A helical minibinder against a PaaI-like thioesterase

A lysine, long, flexible and positively charged, stood out among the mostly uncharged side chains of the site. It belonged to a stretch of strands and loops on the target, an acyl-coenzyme A thioesterase PaaI-like protein from an unclassified Paraburkholderia. The binder was a helical miniprotein of 64 residues. All structures and binding effects described here were computed rather than measured, and may be mistaken.

Target sequence: MTIDPEHPLMEAIRQHPLHIALGRQSVRAAGGEAWIEARVGELTVNAYGRTHSTFLTTFMDMAAFAASLSLLPASRKASTFDAHYSMMNGSKQGDDVHFYATVIKNSNTLKFVNVTATYTDTLLAQALIVQAVL

Starting binder: LREEIIRILIEGQEEALRRMREADEEDAASGEPYSEAESDRKWLEIIAENRAETREKILEVIAR

Predicted structure:
């Protein structure tokens, strides 16, 4: 019999009141991958009517974190050490944005994570995020 | 102009990923014992260099 428990911090991610307020609809992670869906809302549009960059960076960082947790035992965690973001396109209030993270290097002390944010066929942002294992 | 900048950003990240794979392939072919710390250092250097190169390409386009 195989028990495949999720990392315990995943529930803390799902219940985080800030992420819920910022429009996060779902999060899941397995095998060094993570998927977040989040909806752009009134709190996450800028003065131009476009998505705040912090909407994108928050959920790209959280997708990287979830992906890293999926490769860690319950006793370990990760924290963003360094991140490089490229912002290409914005989206609008009501849009469901998809965040996809993949651990591309699974070192004992660092996880290197590739992340994209997309709306339909449009790439909104991409990142390389480095997380320290704690 | 906007479309060119977006293309530069996408291509820049693709290039970084290629260089990271090349570094790993070179390490595997080298015959040297694997050093995780050295491998991580190379990947961090690739990220930093790629960021600078991508920025310079964008600045060149903007300066026209």
């Amino acid at each position: 019999m195989t028990i495949d428990p999720e990392h315990p911090l995943m529930e803390a991610i799902r219940q985080h009141p800030l992420h819920i307020a910022l429009g996060r609809q779902s999060v899941r992670a397995a095998g060094g991958e993570a998927w977040i869906e989040a909806r752009v809302g009134e709190l996450t549009v800028n003065a131009y009517g476009r998505t705040h960059s912090t909407f994108l960076t928050t959920f790209m960082d959280m997708a990287a974190f979830a992906a890293s947790l999926s490769l860690l035992p319950a006793s370990r965690k990760a924290s963003t050490f360094d991140a490089h973001y490229s912002m290409m396109n914005g989206s609008k209030q009501g849009d469901d944005v998809h965040f996809y993270a993949t651990v591309i290097k699974n070192s004992n002390t660092l996880k290197f994570v590739n992340v994209t944010a997309t709306y339909t066929d449009t790439l909104l942002a991409q990142a390389l995020i480095v997380q320290a294992v704690l | 102009l906007r479309e060119e900048i977006i293309r530069i950003l996408i291509e820049g990240q693709e290039e970084a990923l290629r260089r990271m794979r090349e570094a790993d392939e070179e390490d595997a072919a080298s015959g040297e014992p694997y050093s995780e710390a050295e491998s991580d250092r190379k990947w961090l250097e690739i990220i930093a260099e790629n960021r600078a190169e991508t920025r310079e390409k964008i600045l060149e386009v903007i300066a026209r």

At the outset, the binder's first helix ran from the target's Met88 and Asn89 toward Gln126 and Leu128. Its second helix covered the target's Phe112 and met the lysine, Lys105, along with the loop holding Ser107 and Asn108. Each round mutated the best design so far, called the baseline.

Round 1 introduced A16M+M20F, and the design was predicted to bind better. In the first helix, Ala16 had only grazed the target's Leu128, and Met20 had made little contact with the target's Ile104 and Leu128. Met16 now rested against Leu128 and Phe20 against both. Fuller coverage of this hydrophobic patch probably outweighed the hydrogen bonds lost elsewhere, to the target's Asn108 and His84, though neither mutation could be credited alone. Both entered the baseline.

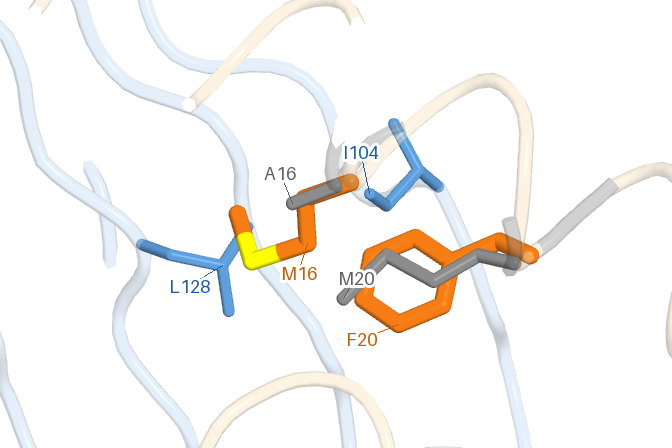
A16M+M20F beside the target's Ile104 and Leu128, with old side chains in gray, new ones in orange and target residues in blue. The close-ups each come from a single predicted structure, whose polar contacts are dashed; the description keeps to bonds found in a majority of the models.

With E36L in round 2, the modelled interface deteriorated sharply. Glu36, in the second helix, had lain against the target's Ser107 and Asn108 and hydrogen-bonded to the Asn108 backbone. Leucine kept only the contact with Ser107. Its hydrocarbon side chain cannot form hydrogen bonds, which likely made it a poor partner for this polar loop. Glu36 stayed.

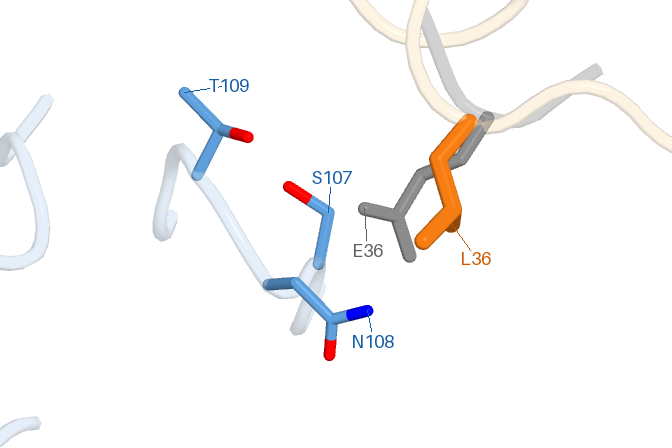
E36L with the target's Ser107, Asn108 and Thr109.

Round 3 tried F20L, and predicted binding was essentially unchanged. The smaller leucine lost contact with the target's Ile104 and only brushed Leu128, while the binder's Arg51 gained a hydrogen bond to the Leu128 backbone. An aromatic ring at position 20 thus seemed dispensable, at least with Met16 present. The baseline retained Phe20.

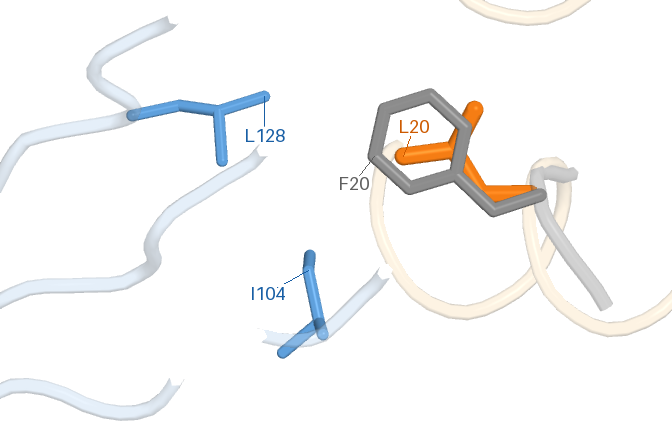
F20L with the target's Ile104 and Leu128.

R2I+Q13S+E36N, in round 4, made the design far less likely to bind, by the model. The binder's Arg2 had hydrogen-bonded to the target's Asn89 and the Met88 backbone, Gln13 to the target's Asn114, and Glu36 to the Asn108 backbone. The mutant could not be placed reliably on the target, so its contacts were unknown. Disturbing polar anchors on both helices was a plausible cause, but the blame could not be divided. All three were discarded.

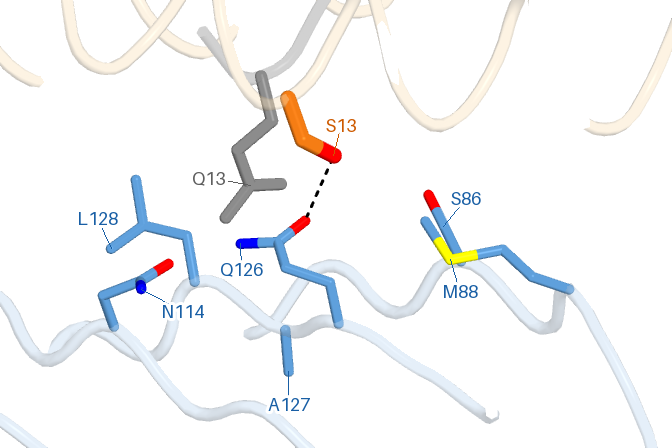
Q13S with the target's Ser86, Met88, Asn114, Gln126, Ala127 and Leu128.

Round 5 combined S39G+D40E in the second helix, and the result was predicted to bind more weakly. Ser39 had hydrogen-bonded to the target's Lys105, which glycine hardly reached. Asp40 had formed a salt bridge with that lysine, hydrogen-bonded to the target's Ser107 and touched Leu110 and Phe112. Glutamate, longer by one carbon, reached the Leu110 backbone but gave up the salt bridge and the Phe112 contact. The binder's Asp24 paired with Lys105 instead, apparently without making up the loss. Glycine may also have loosened the helix. Neither mutation was kept.

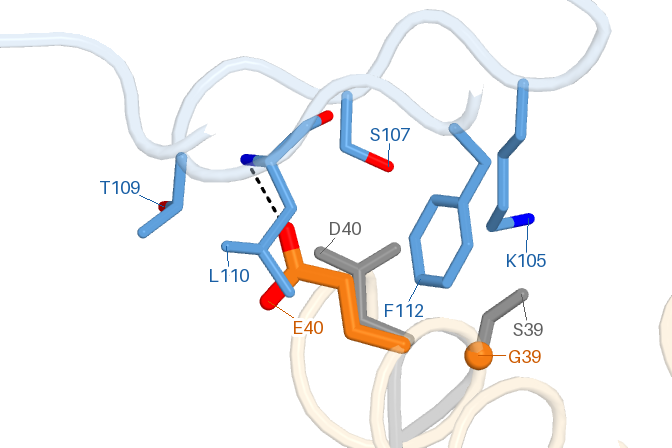
S39G+D40E with the target's Lys105, Ser107, Thr109, Leu110 and Phe112.

After L9Q in round 6, the modelled interface improved. Like the leucine before it, Gln9 in the first helix lay against the target's Ser86 and Met88, and its backbone hydrogen-bonded to the target's Gln126. An amide may suit these partly polar surroundings, but the unchanged contacts did not explain the gain. Gln9 was carried forward.

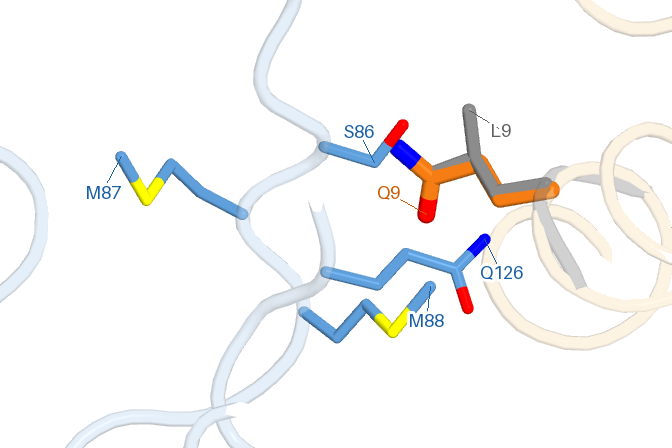
L9Q with the target's Ser86, Met87, Met88 and Gln126.

R7K, in round 7, left the design about as likely to bind, by the model. Neither side chain at this first-helix position made lasting contact with the target, and the positive charge was conserved. Arg7 remained.

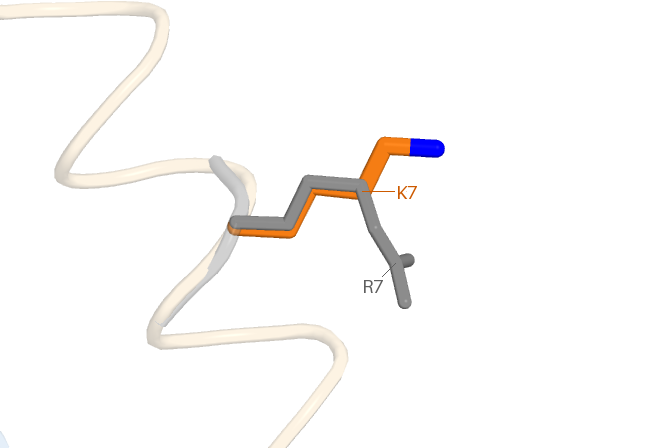
R7K, with no target residue near enough to be drawn.

In round 8, the S39W mutant was predicted to bind much worse. Tryptophan leaned against the target's Lys105 in place of the serine's hydrogen bond, and the binder's neighboring Asp40 lost both its salt bridge to the lysine and its contact with the target's Phe112. The bulky ring probably disrupted the polar arrangement around Lys105. Ser39 was retained.

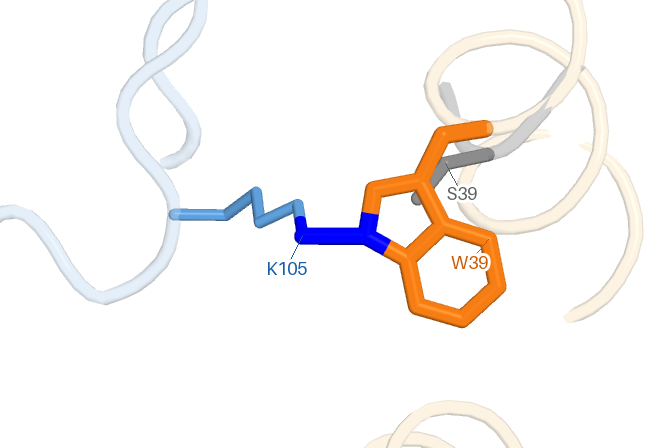
S39W with the target's Lys105.

Round 9 brought I10L, with no appreciable change in predicted binding. Ile10, in the first helix, had touched the target's Met88 and Leu123. Leucine reached only Met88, while the binder's Ile47 picked up contact with the target's His84. The Leu123 contact appeared to matter little, and the baseline stood.

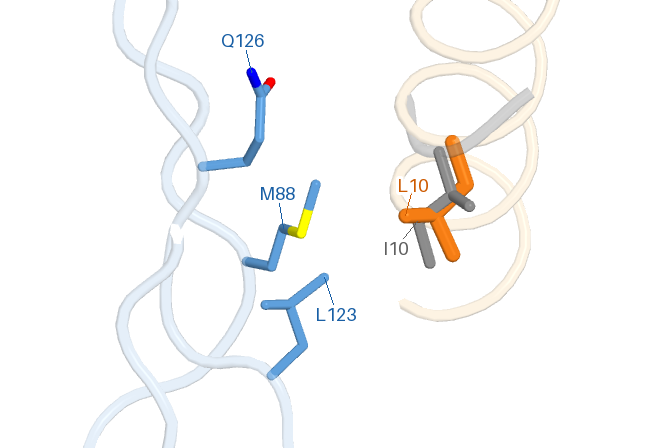
I10L with the target's Met88, Leu123 and Gln126.

The mutation in round 10 was I47A, and the design was predicted to bind more tightly. Ile47, in the second helix, had pressed against the target's Phe112 and Leu128, whereas alanine merely skimmed Leu128. Lost contact could not itself explain a gain. Alanine favors helices, and its small size may have let the binder settle more comfortably over the strands. Ala47 joined the baseline.

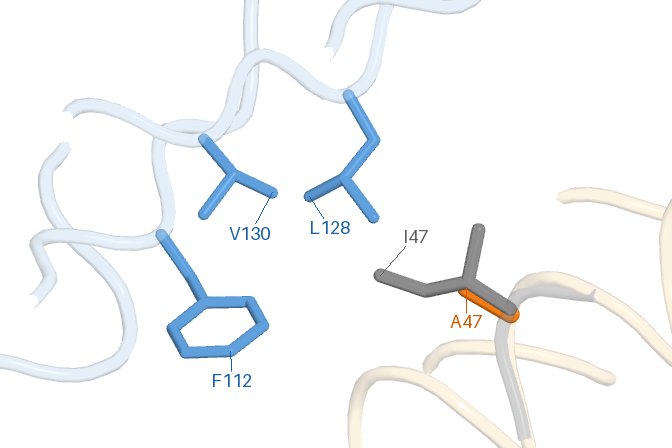
I47A with the target's Phe112, Leu128 and Val130.

E32K, in round 11, left the modelled interface much as it was. The position lay in the binder's loop, where neither residue engaged the target consistently, which probably explained why reversing the charge mattered so little. The mutation was not adopted in this round.

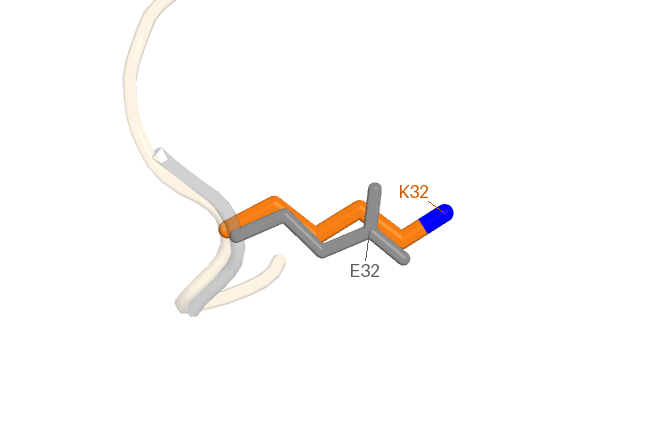
E32K, with no target residue within drawing range.

Round 12 applied I6R+A47V+R51L, and the design became much less likely to bind, by the model. Arg6 kept the isoleucine's contact with the target's Met88 and added hydrogen bonds to its backbone and to Asn89, but the binder's Arg2 lost its own bond to Asn89. Val47 and Leu51 both touched the target's His84, and Arg51's salt bridge to the target's Asp82 disappeared. The binder's Asp40 also drew away from the target's Phe112. The new bonds evidently did not compensate, though no single mutation could be blamed. The set was dropped.

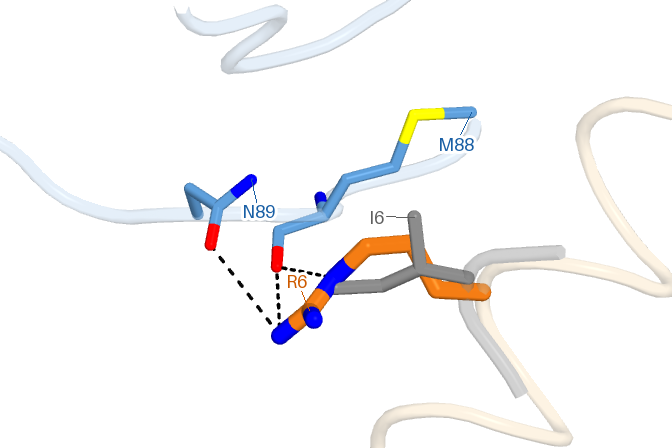
I6R with the target's Met88 and Asn89.

Q13H+E32K+S35N followed in round 13 and gave a design predicted to bind better. His13 preserved the glutamine's hydrogen bond to the target's Asn114 and its contact with Gln126. Binder loop positions 32 and 35 had no persistent partner on the target before or after. E32K alone had been neutral, which pointed toward the more rigid histidine or an indirect effect of Asn35, but the contacts did not settle the matter. All three passed into the baseline.

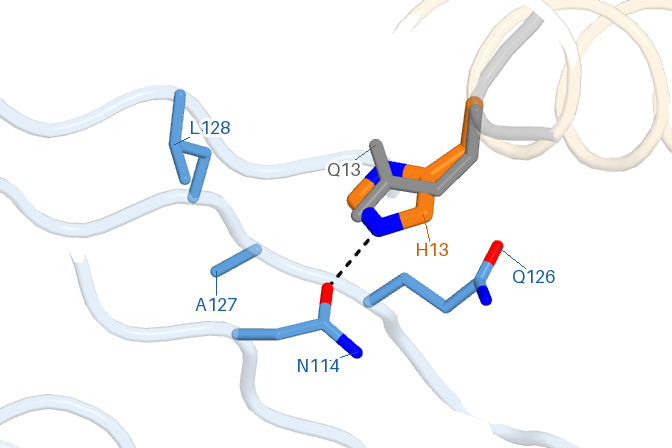
Q13H with the target's Asn114, Gln126, Ala127 and Leu128.

Round 14 tested I10V, and predicted binding held steady. Valine, like leucine earlier, kept the contact with the target's Met88 and let go of Leu123. The position seemed to accept any of these aliphatic side chains. Ile10 stayed.

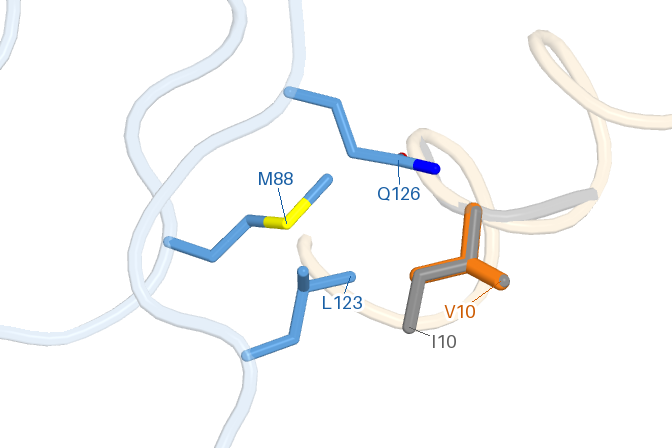
I10V with the target's Met88, Leu123 and Gln126.

With R51Y in round 15, the design was about as likely to bind as the baseline, by the model. Tyrosine, in the second helix, still lay against the target's His84 but could not replace the arginine's salt bridge to Asp82. That charge pair therefore appeared to be optional. Arg51 was kept.

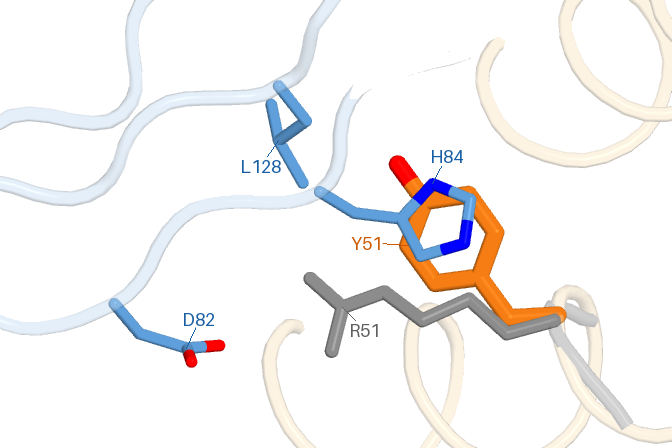
R51Y with the target's Asp82, His84 and Leu128.

In round 16, L17M+D40S caused the modelled interface to deteriorate. Met17, in the first helix, made firmer contact with the target's Ile104 than leucine had. Ser40, however, retained only the contact with the target's Phe112, losing the aspartate's ties to Lys105, Ser107 and Leu110. Once again the binder's Asp24 took up the lysine. The missing aspartate was the likelier cause, although it was not changed alone. Both mutations were set aside.

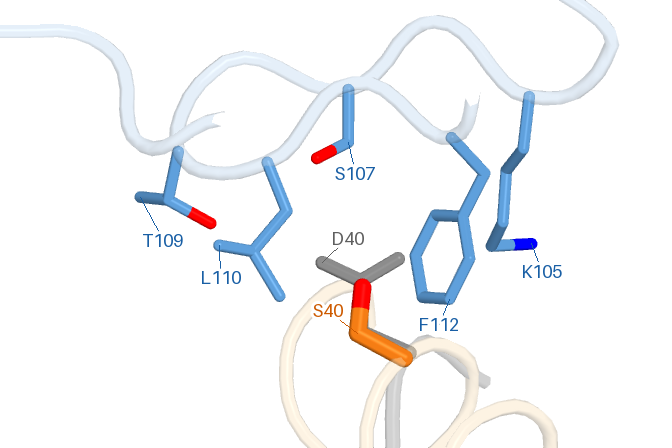
D40S with the target's Lys105, Ser107, Thr109, Leu110 and Phe112.

The L17T+D40K mutant of round 17 was predicted to bind far more weakly. The model found no dependable arrangement for the complex, leaving no new contacts to compare. Lys40 would have put a positive charge where aspartate had paired with the target's Lys105, so repulsion was a reasonable suspicion. Leu17 had only brushed the target's Ile104 and Asn114, but threonine could have weakened the first helix. The baseline was unchanged.

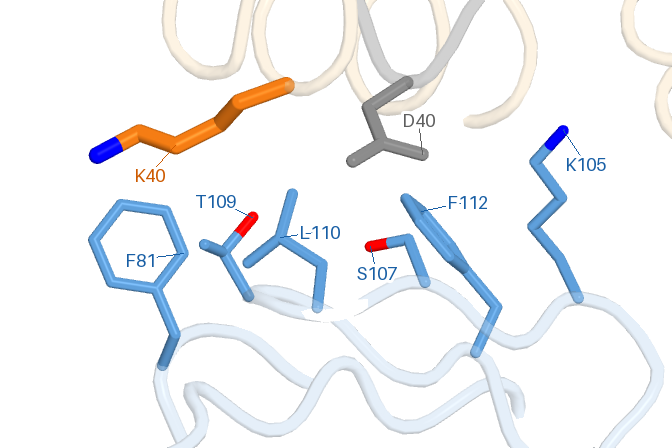
D40K with the target's Phe81, Lys105, Ser107, Thr109, Leu110 and Phe112.

R51K, in round 18, made little difference to predicted binding. Lysine exchanged the arginine's contacts with the target's Asp82 and His84 for a hydrogen bond to the target's Tyr85 backbone, while the binder's Ala47 came against His84 and His13 against the target's Ala127. This again suggested that the salt bridge was dispensable. Arg51 remained.

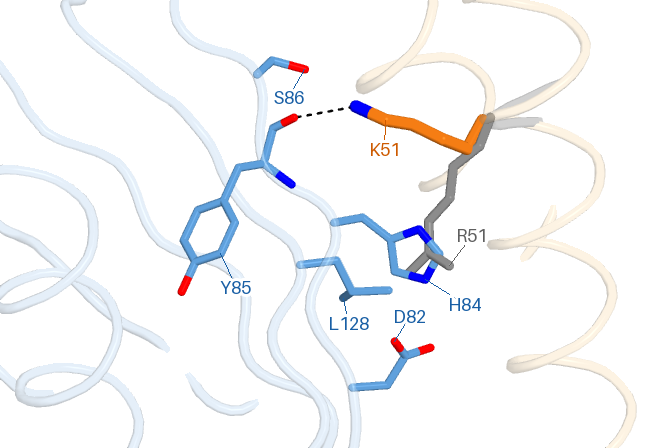
R51K with the target's Asp82, His84, Tyr85, Ser86 and Leu128.

The best design overall was the baseline from round 13, carrying L9Q+Q13H+A16M+M20F+E32K+S35N+I47A. It was predicted to bind much better than the starting binder, and its interface was modelled with confidence.

Final binder: LREEIIRIQIEGHEEMLRRFREADEEDAASGKPYNEAESDRKWLEIAAENRAETREKILEVIAR

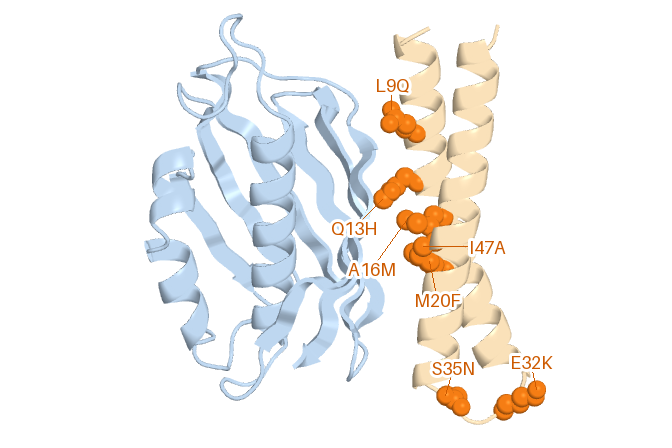
The whole final complex, with the target in pale blue, the binder in pale orange and side chains that differ from the start as orange spheres.

The predictions favored a precise polar fit around the target's Lys105 and the adjoining loop: aspartate at binder position 40, serine at 39 and glutamate at 36, with Tyr34 also hydrogen-bonding to the lysine. Over the target's Ile104, Phe112 and Leu128 they favored hydrophobic cover, supplied by the binder's Met16 and Phe20 (or leucine) and by the untested Trp43 and Leu44, with a small alanine at 47. Along the first helix, the favored design had Arg2 bonding to the target's Asn89, aliphatic residues at 6 and 10 against Met88, glutamine at 9, and histidine at 13 bonding to Asn114. Binder positions 7, 10, 32 and 51 tolerated some variation. The changes to avoid, by the model, were a hydrophobic residue at 36, a bulky one at 39 and, on the evidence of combined mutations, the replacement of Asp40 or of several polar anchors at once.